The target was Bcl-2-like protein 15 from Cypriniformes, or possibly one domain of it. Its binding site was a largely helical surface of mixed nonpolar and charged side chains.

Target sequence: MAAADFQKQTCDVIHCLLQYNELHFDMVESDGPEDENSFDPIKIASKLRELGDDYDERVIQPLMKNVQKAAADQVMTAFSDSVESLCKMWVVERAEVASEKQLLKAAITLGLFMTKNCPDKTNVVEVAMMGFINNRLTNWIAEQGGWVSFSKNSM

Starting design, a 93-residue minibinder: SAELAENTAFVIEMLYRHARKIIERLESGKVPIARLAEIVNNFFDPEDQKKFIRMVLGGDEEAEKITEELLKIVEKLRKELLEAIEKKAKELQ

Computed backbone of the complex, before any changes:
Amino acid sequence: MAAADFQKQTCDVIHCLLQYNELHFDMVESDGPEDENSFDPIKIASKLRELGDDYDERVIQPLMKNVQKAAADQVMTAFSDSVESLCKMWVVERAEVASEKQLLKAAITLGLFMTKNCPDKTNVVEVAMMGFINNRLTNWIAEQGGWVSFSKNSM
Amino acid sequence: SAELAENTAFVIEMLYRHARKIIERLESGKVPIARLAEIVNNFFDPEDQKKFIRMVLGGDEEAEKITEELLKIVEKLRKELLEAIEKKAKELQ
């Protein structure tokens, strides 16, 4: 039950992250927060977009193509492999300890890049990203207090 | 091909750029020695680098020959970086 609720929240957040454009997020920001403890996937997704801005296109292009080429039953594995590669490069470049936050940032960066450059693949990327988060980041996000607390404190 | 040569040069550039960054951190003393060793082993893991190199070069026969040569550079850099880290650790004792 609690795991199913978290998976639903993740689905909602990732759907908003990948399917909504900048105009939608601008409209939400003008409304302001109604209840800081309520689950608002559009607001959470808006904050997640801020994590995924920097990339070296020469590095991202082959990672994206790796996901594009994957057979339907291998897309999540391909996405995970590409995210891991990006994260490893960032660990070296940024002098940061490898962390789940860096994995999340790498997943967001790749997902947003693919949505922009391969919009016909957005639904496939959404599913792969949800799977990656569920497999690698669920326990960590729970340790942050769930999506609501994470969006307020850890971003 | 010209594309394959350009992508090969990119991979070599990436490998040496990251090795240089690790040396800079080792010399600065701002990152724990054990952390740097972990970073070297994580980044210069030959199986992980093989996956990345194949993503960049592709998997055809010509690209696979180049991939095997690039993995020798990966192992050389891993060895040299770990030796530099070990030397620094002994100097600090």

The site comprised target residues from Asp56 to Asn66 and from Asp81 to Val97, faced by the binder's first three helices. Each trial made substitutions in the incumbent, the best design up to that point. All structures and binding effects described here were computed, and none was measured.

## Trial 1: Glutamine at position 10

With glutamine in place of Phe10, the binder was predicted to bind far worse than the starting design. In helix 1, the phenylalanine ring had rested against target Arg58 and Val59. The variant had no reliable pose, but a polar amide was probably a poor cover for valine and the hydrocarbon stem of arginine.

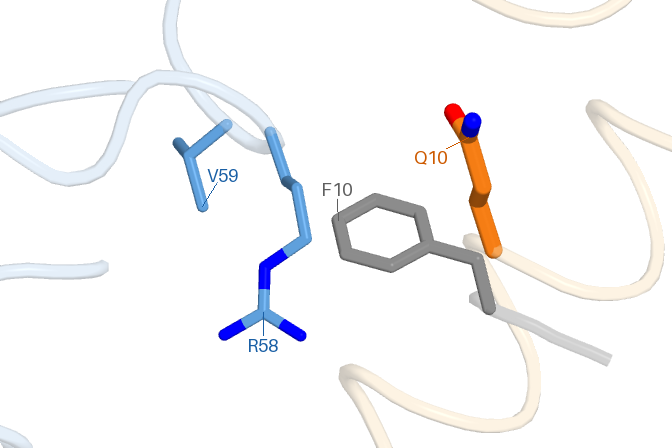
Glutamine (orange) in place of Phe10 (gray), with target Arg58 and Val59 (blue). These views use one predicted model apiece and draw its polar contacts as dashes; the discussion ignores those that don't recur across predictions.

## Trial 2: Aspartate at position 10

If aspartate stood in place of Phe10, the binder was expected to bind worse. Its contacts could not be assigned with confidence. A short, charged side chain presumably could not reproduce the ring's packing, even with the opposite charge of target Arg58 nearby.

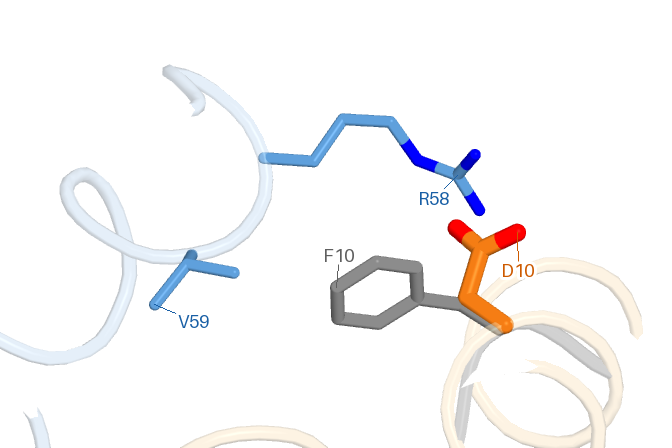
Aspartate in place of Phe10, laid onto the earlier design's pose, with target Arg58 and Val59.

## Trial 3: Asparagine at position 10

Against the incumbent, asparagine in place of Phe10 gave far worse predicted binding. Again the complex could not be modelled reliably. Together, the polar replacements suggested that target Arg58 and Val59 favored a nonpolar partner here.

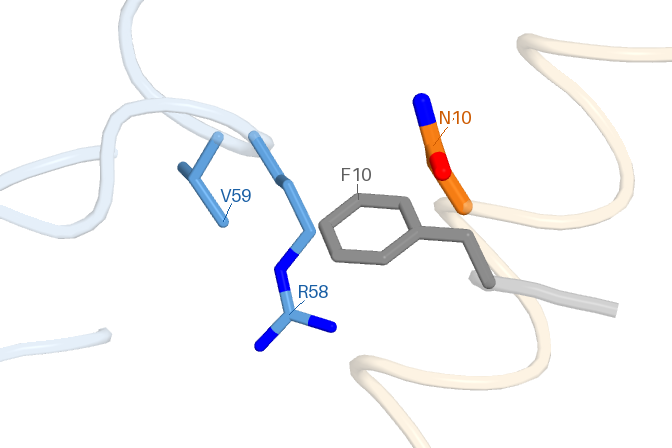
Asparagine in place of Phe10, beside target Arg58 and Val59.

## Trial 4: Glutamate at position 42

The substitution evaluated was glutamate in place of Asn42, and the modelled binding was about as tight as the incumbent's. In helix 2, asparagine had lain against target Lys88, whereas glutamate only grazed target Val91. The added charge formed no salt bridge with the lysine, and Asn42 was retained.

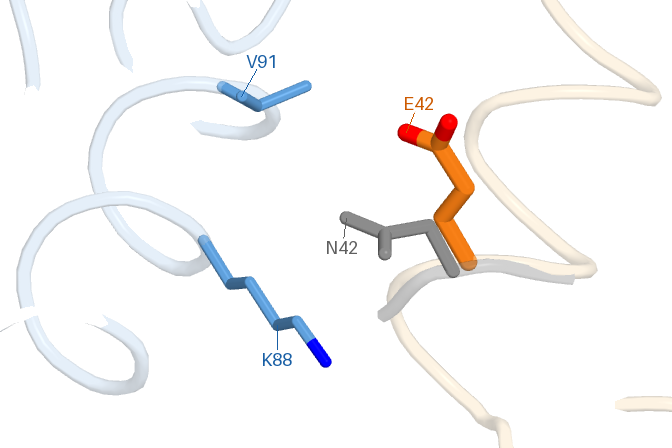
Glutamate in place of Asn42, with target Lys88 and Val91.

## Trial 5: Proline at position 18

When proline was introduced in place of His18, predicted binding stayed about the same. Either residue packed against target Val92 from helix 1, although proline usually strains a helix. Binder Phe10 gained contact with target Pro62, and binder Arg25 with target Arg94, while binder Arg35, Phe52 and Val56 parted from target Val97, Leu63 and Pro62, respectively. These shifts may have offset one another, and the starting design remained the incumbent.

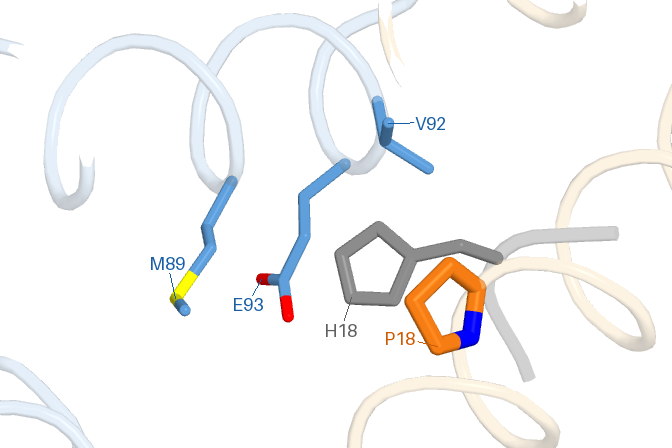
Proline in place of His18, with target Met89, Val92 and Glu93.

## Trial 6: Glutamate at position 46

With glutamate in place of Pro46, the binder was predicted to bind better, and it became the incumbent. Neither residue made lasting contact with the target from this position in helix 3. Elsewhere, binder His18 gained packing against target Met89, and binder Arg25 against target Arg94. Removing proline's backbone constraint may have let the helices settle differently.

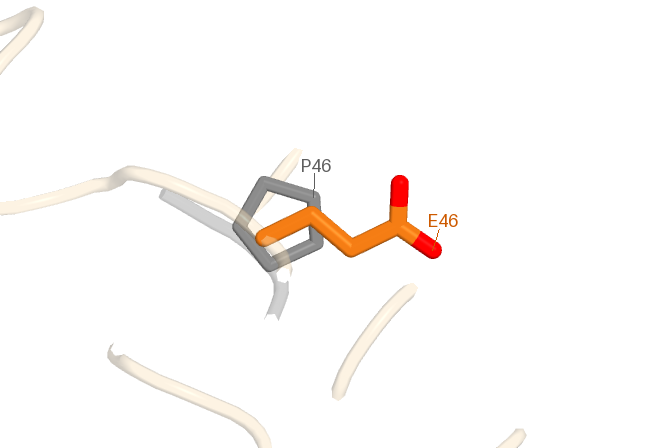
Glutamate in place of Pro46, with no target residue near enough to draw.

## Trial 7: Phenylalanine at position 14, alanine at 52

If phenylalanine stood in place of Met14 and alanine in place of Phe52, the binder was expected to bind far worse. Met14 in helix 1 had touched target Val59 and Met89, and Phe52 in helix 3 had touched target Leu63 and Met89. No dependable pose emerged. A rigid ring might have crowded this nonpolar patch, or alanine might have left a cavity, but the effects could not be separated.

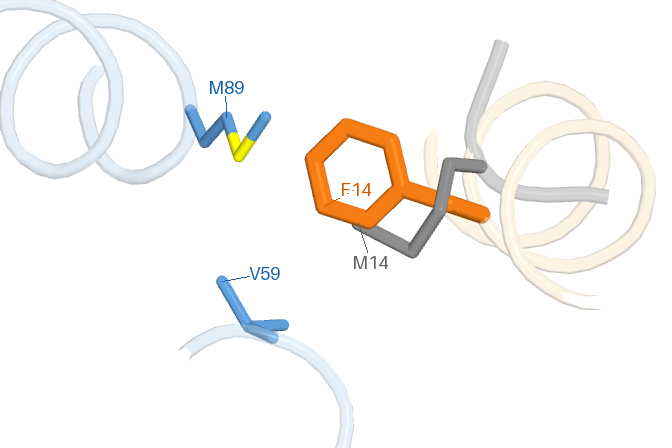
Phenylalanine in place of Met14, with target Val59 and Met89.

## Trial 8: Aspartate at position 42

Against the incumbent, aspartate in place of Asn42 gave roughly equivalent predicted binding and was not kept. The incumbent's asparagine made a backbone hydrogen bond with target Lys88, which aspartate merely brushed. Binder Ile39 also lost contact with target Val92. As with glutamate, a negative charge here appeared to offer no net benefit.

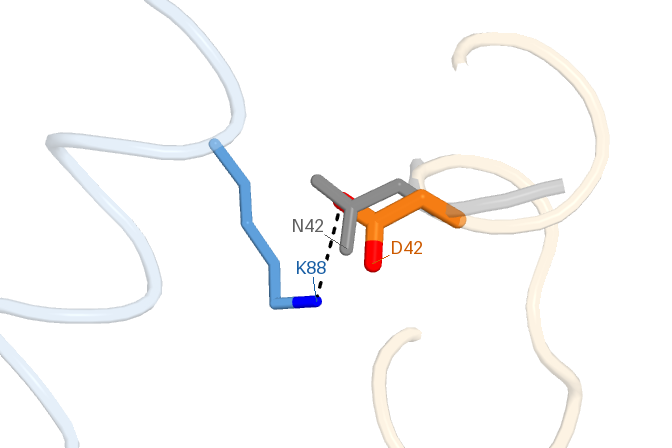
Aspartate in place of Asn42, beside target Lys88.

## Trial 9: Tryptophan at position 10

The substitution evaluated was tryptophan in place of Phe10, and the modelled binding was looser than the incumbent's. Tryptophan still covered target Arg58 and Val59, but binder Glu13 lost its salt bridge to that arginine and binder Met14 its packing against that valine. The larger ring probably displaced its neighbors, suggesting that size mattered as well as nonpolar character.

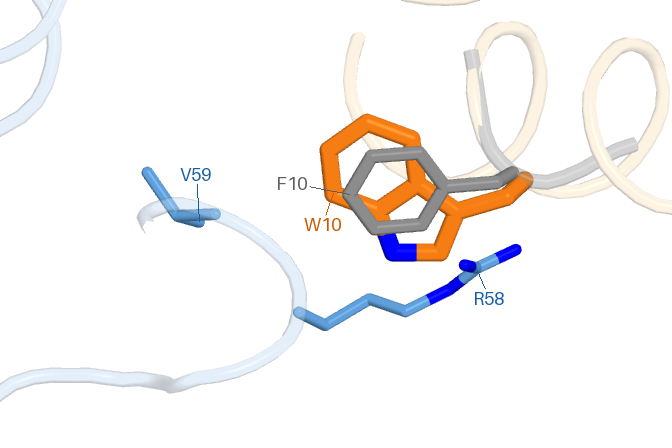
Tryptophan in place of Phe10, with target Arg58 and Val59.

## Trial 10: Valine at position 39

When valine was introduced in place of Ile39, predicted binding weakened. From helix 2, isoleucine had spanned target Val91, Val92 and Ala95, of which valine reached only Val92. The shorter side chain evidently covered too little of this nonpolar surface, and Ile39 stayed.

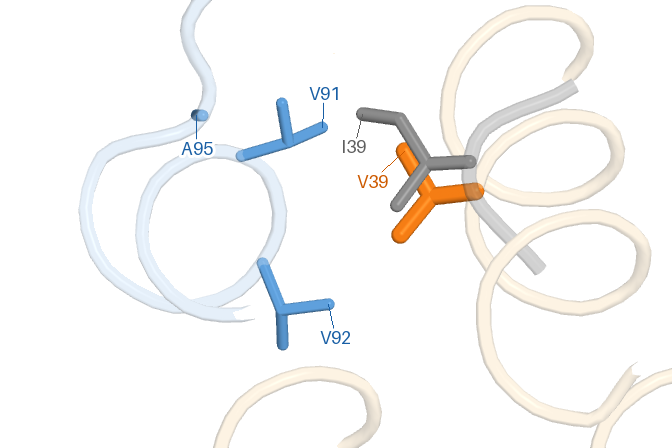
Valine in place of Ile39, with target Val91, Val92 and Ala95.

## Trial 11: Aspartate at position 86

With aspartate in place of Glu86, the binder was predicted to bind better. The substitution shortened an acidic side chain in helix 4, where neither residue touched the target consistently, so the contacts did not explain the gain. The new incumbent carried both Glu46 and Asp86.

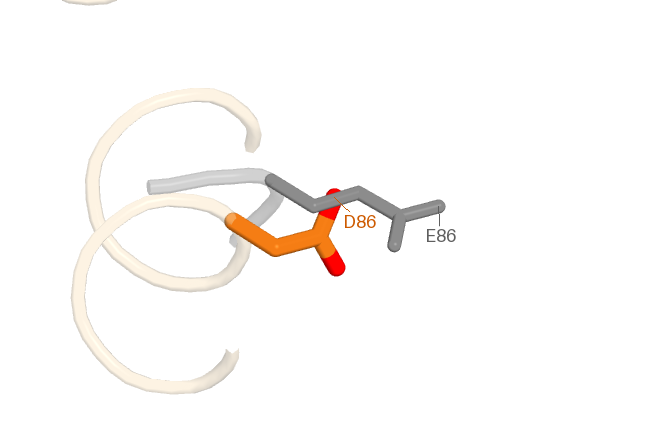
Aspartate in place of Glu86, with no target residue close enough to show.

## Trial 12: Proline at position 33

If proline stood in place of Ile33, the binder was expected to bind far worse. This helix 2 position had no persistent target contact before or after. Binder Met14 lost contact with target Met89, while binder Arg17 gained a salt bridge to target Glu93. Proline may have disturbed the binder's own fold, although the contacts established no cause.

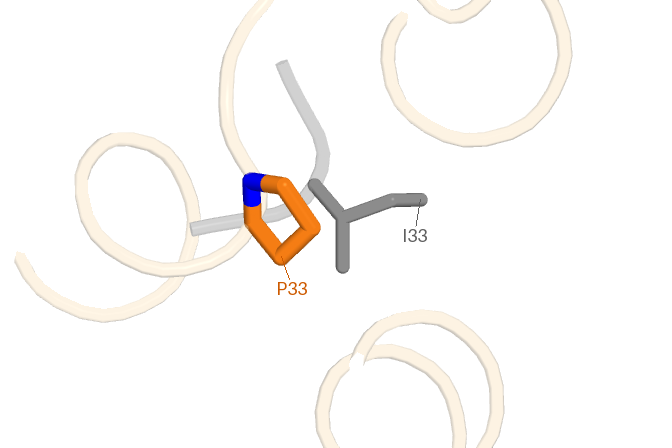
Proline in place of Ile33, with no target residue within drawing range.

## Trial 13: Glutamine at position 18

Against the incumbent, glutamine in place of His18 gave far worse predicted binding. Glutamine preserved histidine's packing against target Val92 and its hydrogen bond to target Glu93, but no longer reached target Met89. Binder Met14 also separated from target Val59. The hydrogen bond apparently could not make up for the lost packing.

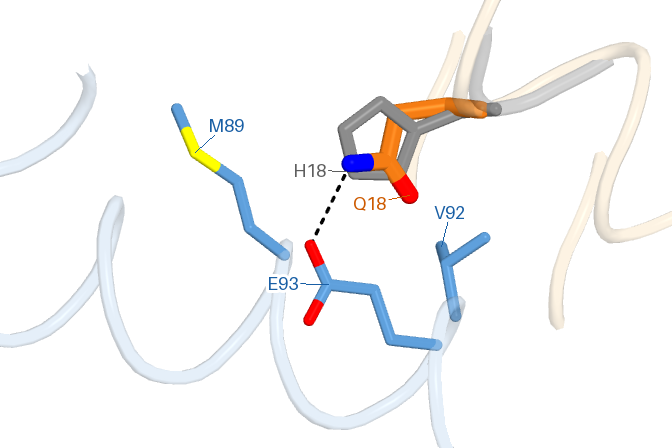
Glutamine in place of His18, with target Met89, Val92 and Glu93.

## Trial 14: Leucine at position 18

The substitution evaluated was leucine in place of His18, and the modelled binding was far looser than the incumbent's. Leucine lay against target Val92 and Glu93, without histidine's hydrogen bond or its contact with target Met89. Binder Met14 and Asp48 lost packing against target Val59 and Lys88, respectively, and binder Arg25 lost its hydrogen bond to the backbone of target Val92. New contacts from binder Phe10, Arg17 and Val31 did not compensate.

Leucine and glutamine thus shared losses at target Met89 and Val59, a possible cause of both results. Proline had been tolerated, but in an earlier design whose His18 did not yet reach that methionine.

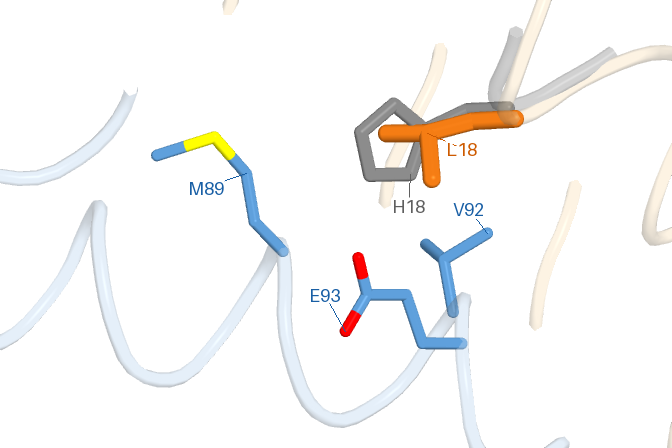
Leucine in place of His18, with target Met89, Val92 and Glu93.

## Trial 15: Glutamine at position 51

When glutamine was introduced in place of Lys51, predicted binding weakened greatly. In the incumbent, this helix 3 lysine only skimmed target Asp81, whereas glutamine hydrogen-bonded to it. Binder Arg17 gained a salt bridge to target Glu93, but binder Met14 left target Val59. Losing that packing, or lysine's attraction to the aspartate, may have outweighed the new bonds.

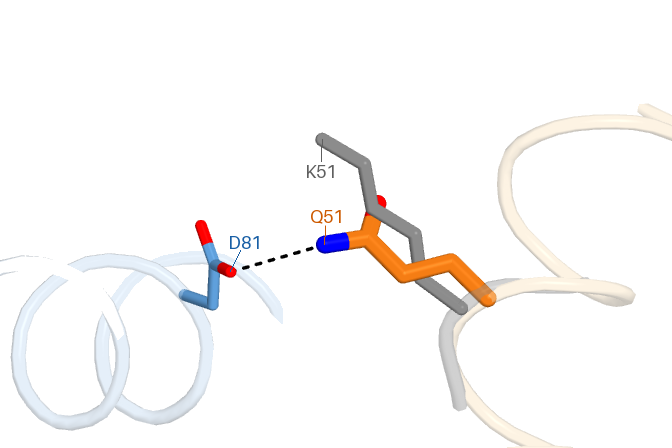
Glutamine in place of Lys51, beside target Asp81.

## Trial 16: Histidine at position 52

With histidine in place of Phe52, the binder was predicted to bind far worse. On the target, histidine kept contact with Met89, lost Leu63 and hydrogen-bonded to Ser85. Binder Met14 and Asp48 lost packing against target Met89 and Lys88, respectively, although binder Arg17 and Lys51 gained contacts. The smaller, more polar ring probably suited this nonpolar patch poorly.

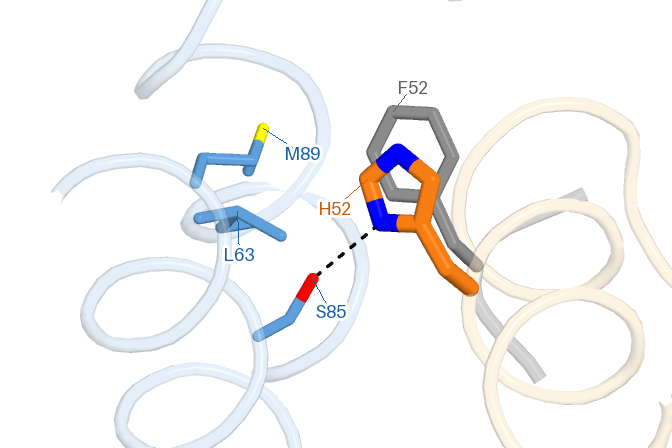
Histidine in place of Phe52, with target Leu63, Ser85 and Met89.

## Trial 17: Tryptophan at position 14, isoleucine at 43

If tryptophan stood in place of Met14 and isoleucine in place of Phe43, the binder was expected to bind far worse. Met14 had bridged target Val59 and Met89, and Phe43 in helix 2 had covered target Lys88, Met89 and Val92. The variant's placement was too uncertain to give contacts. Added bulk at position 14, loss of the ring at 43, or both could have been responsible.

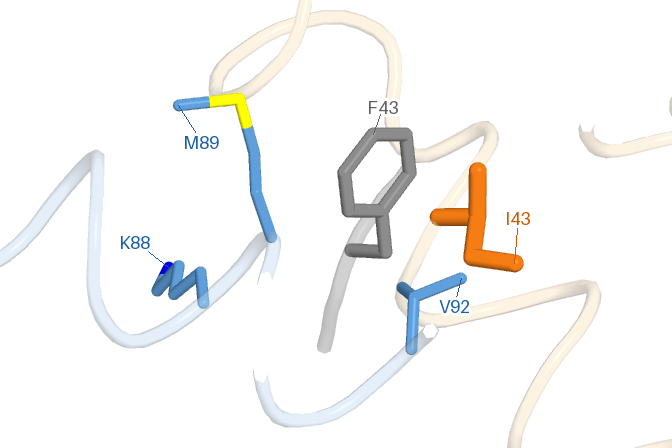
Isoleucine in place of Phe43, with target Lys88, Met89 and Val92.

## Trial 18: Histidine at position 25, tryptophan at 52

Against the incumbent, histidine in place of Arg25 together with tryptophan in place of Phe52 gave better predicted binding, and both were kept. In helix 1, histidine reproduced arginine's hydrogen bonds to the backbone of target Val92 and Glu93 and its packing against target Ala95. Tryptophan stayed against target Met89 but left target Leu63, which binder Met55 now covered. Binder Val31 gained contact with target Ala95, while binder Met14 lost target Met89 and binder His18 lost its hydrogen bond to target Glu93. The redistributed packing may have fitted better, but neither substitution could be credited alone.

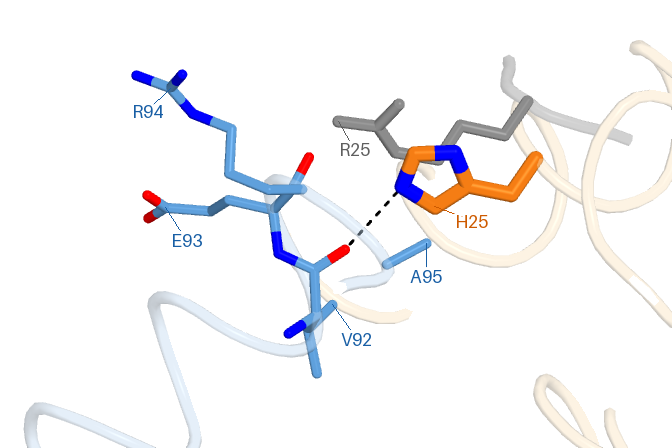
Histidine in place of Arg25, with target Val92, Glu93, Arg94 and Ala95.

## The resulting design

The best design was that of trial 18, with histidine in place of Arg25, glutamate in place of Pro46, tryptophan in place of Phe52 and aspartate in place of Glu86. It was predicted to bind far better than the starting design, through a confidently modelled interface.

Final sequence: SAELAENTAFVIEMLYRHARKIIEHLESGKVPIARLAEIVNNFFDEEDQKKWIRMVLGGDEEAEKITEELLKIVEKLRKELLEAIDKKAKELQ

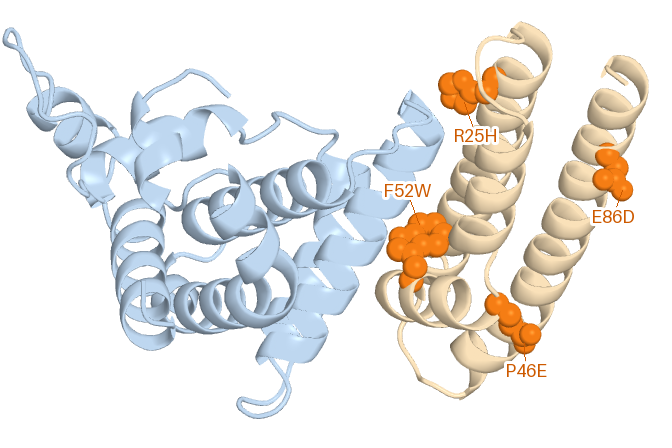
The whole final complex, with the target pale blue, the binder pale orange and the side chains that differ from the start as orange spheres.

## What the predictions favored

The predictions favored closely fitted nonpolar packing around target Val59, Met89 and Val92. On the binder, this meant phenylalanine at 10, the reach of isoleucine at 39 and a large, mostly nonpolar aromatic ring at 52. Flexible Met14 and aromatic Phe43 also lay in this core, although they were changed only in paired substitutions. Predicted binding fell whenever Met14 was seen to leave target Val59.

Around the core, the predictions favored binder histidine at 18, lysine at 51 facing target Asp81, and a residue at 25 able to hydrogen-bond to the target backbone. Binder Glu13, Arg17 and Asp48 formed salt bridges with target Arg58, Glu93 and Lys88 in the final model, but were never varied. Binder Glu46 and Asp86 helped without lasting target contact, while acidic residues at 42 made little difference.

The predictions disfavored polar or oversized residues at binder position 10, glutamine or leucine at 18, proline at 33 and a shorter side chain at 39. They also disfavored giving up the charge at 51 or the nonpolar surface at 52 in exchange for a hydrogen bond.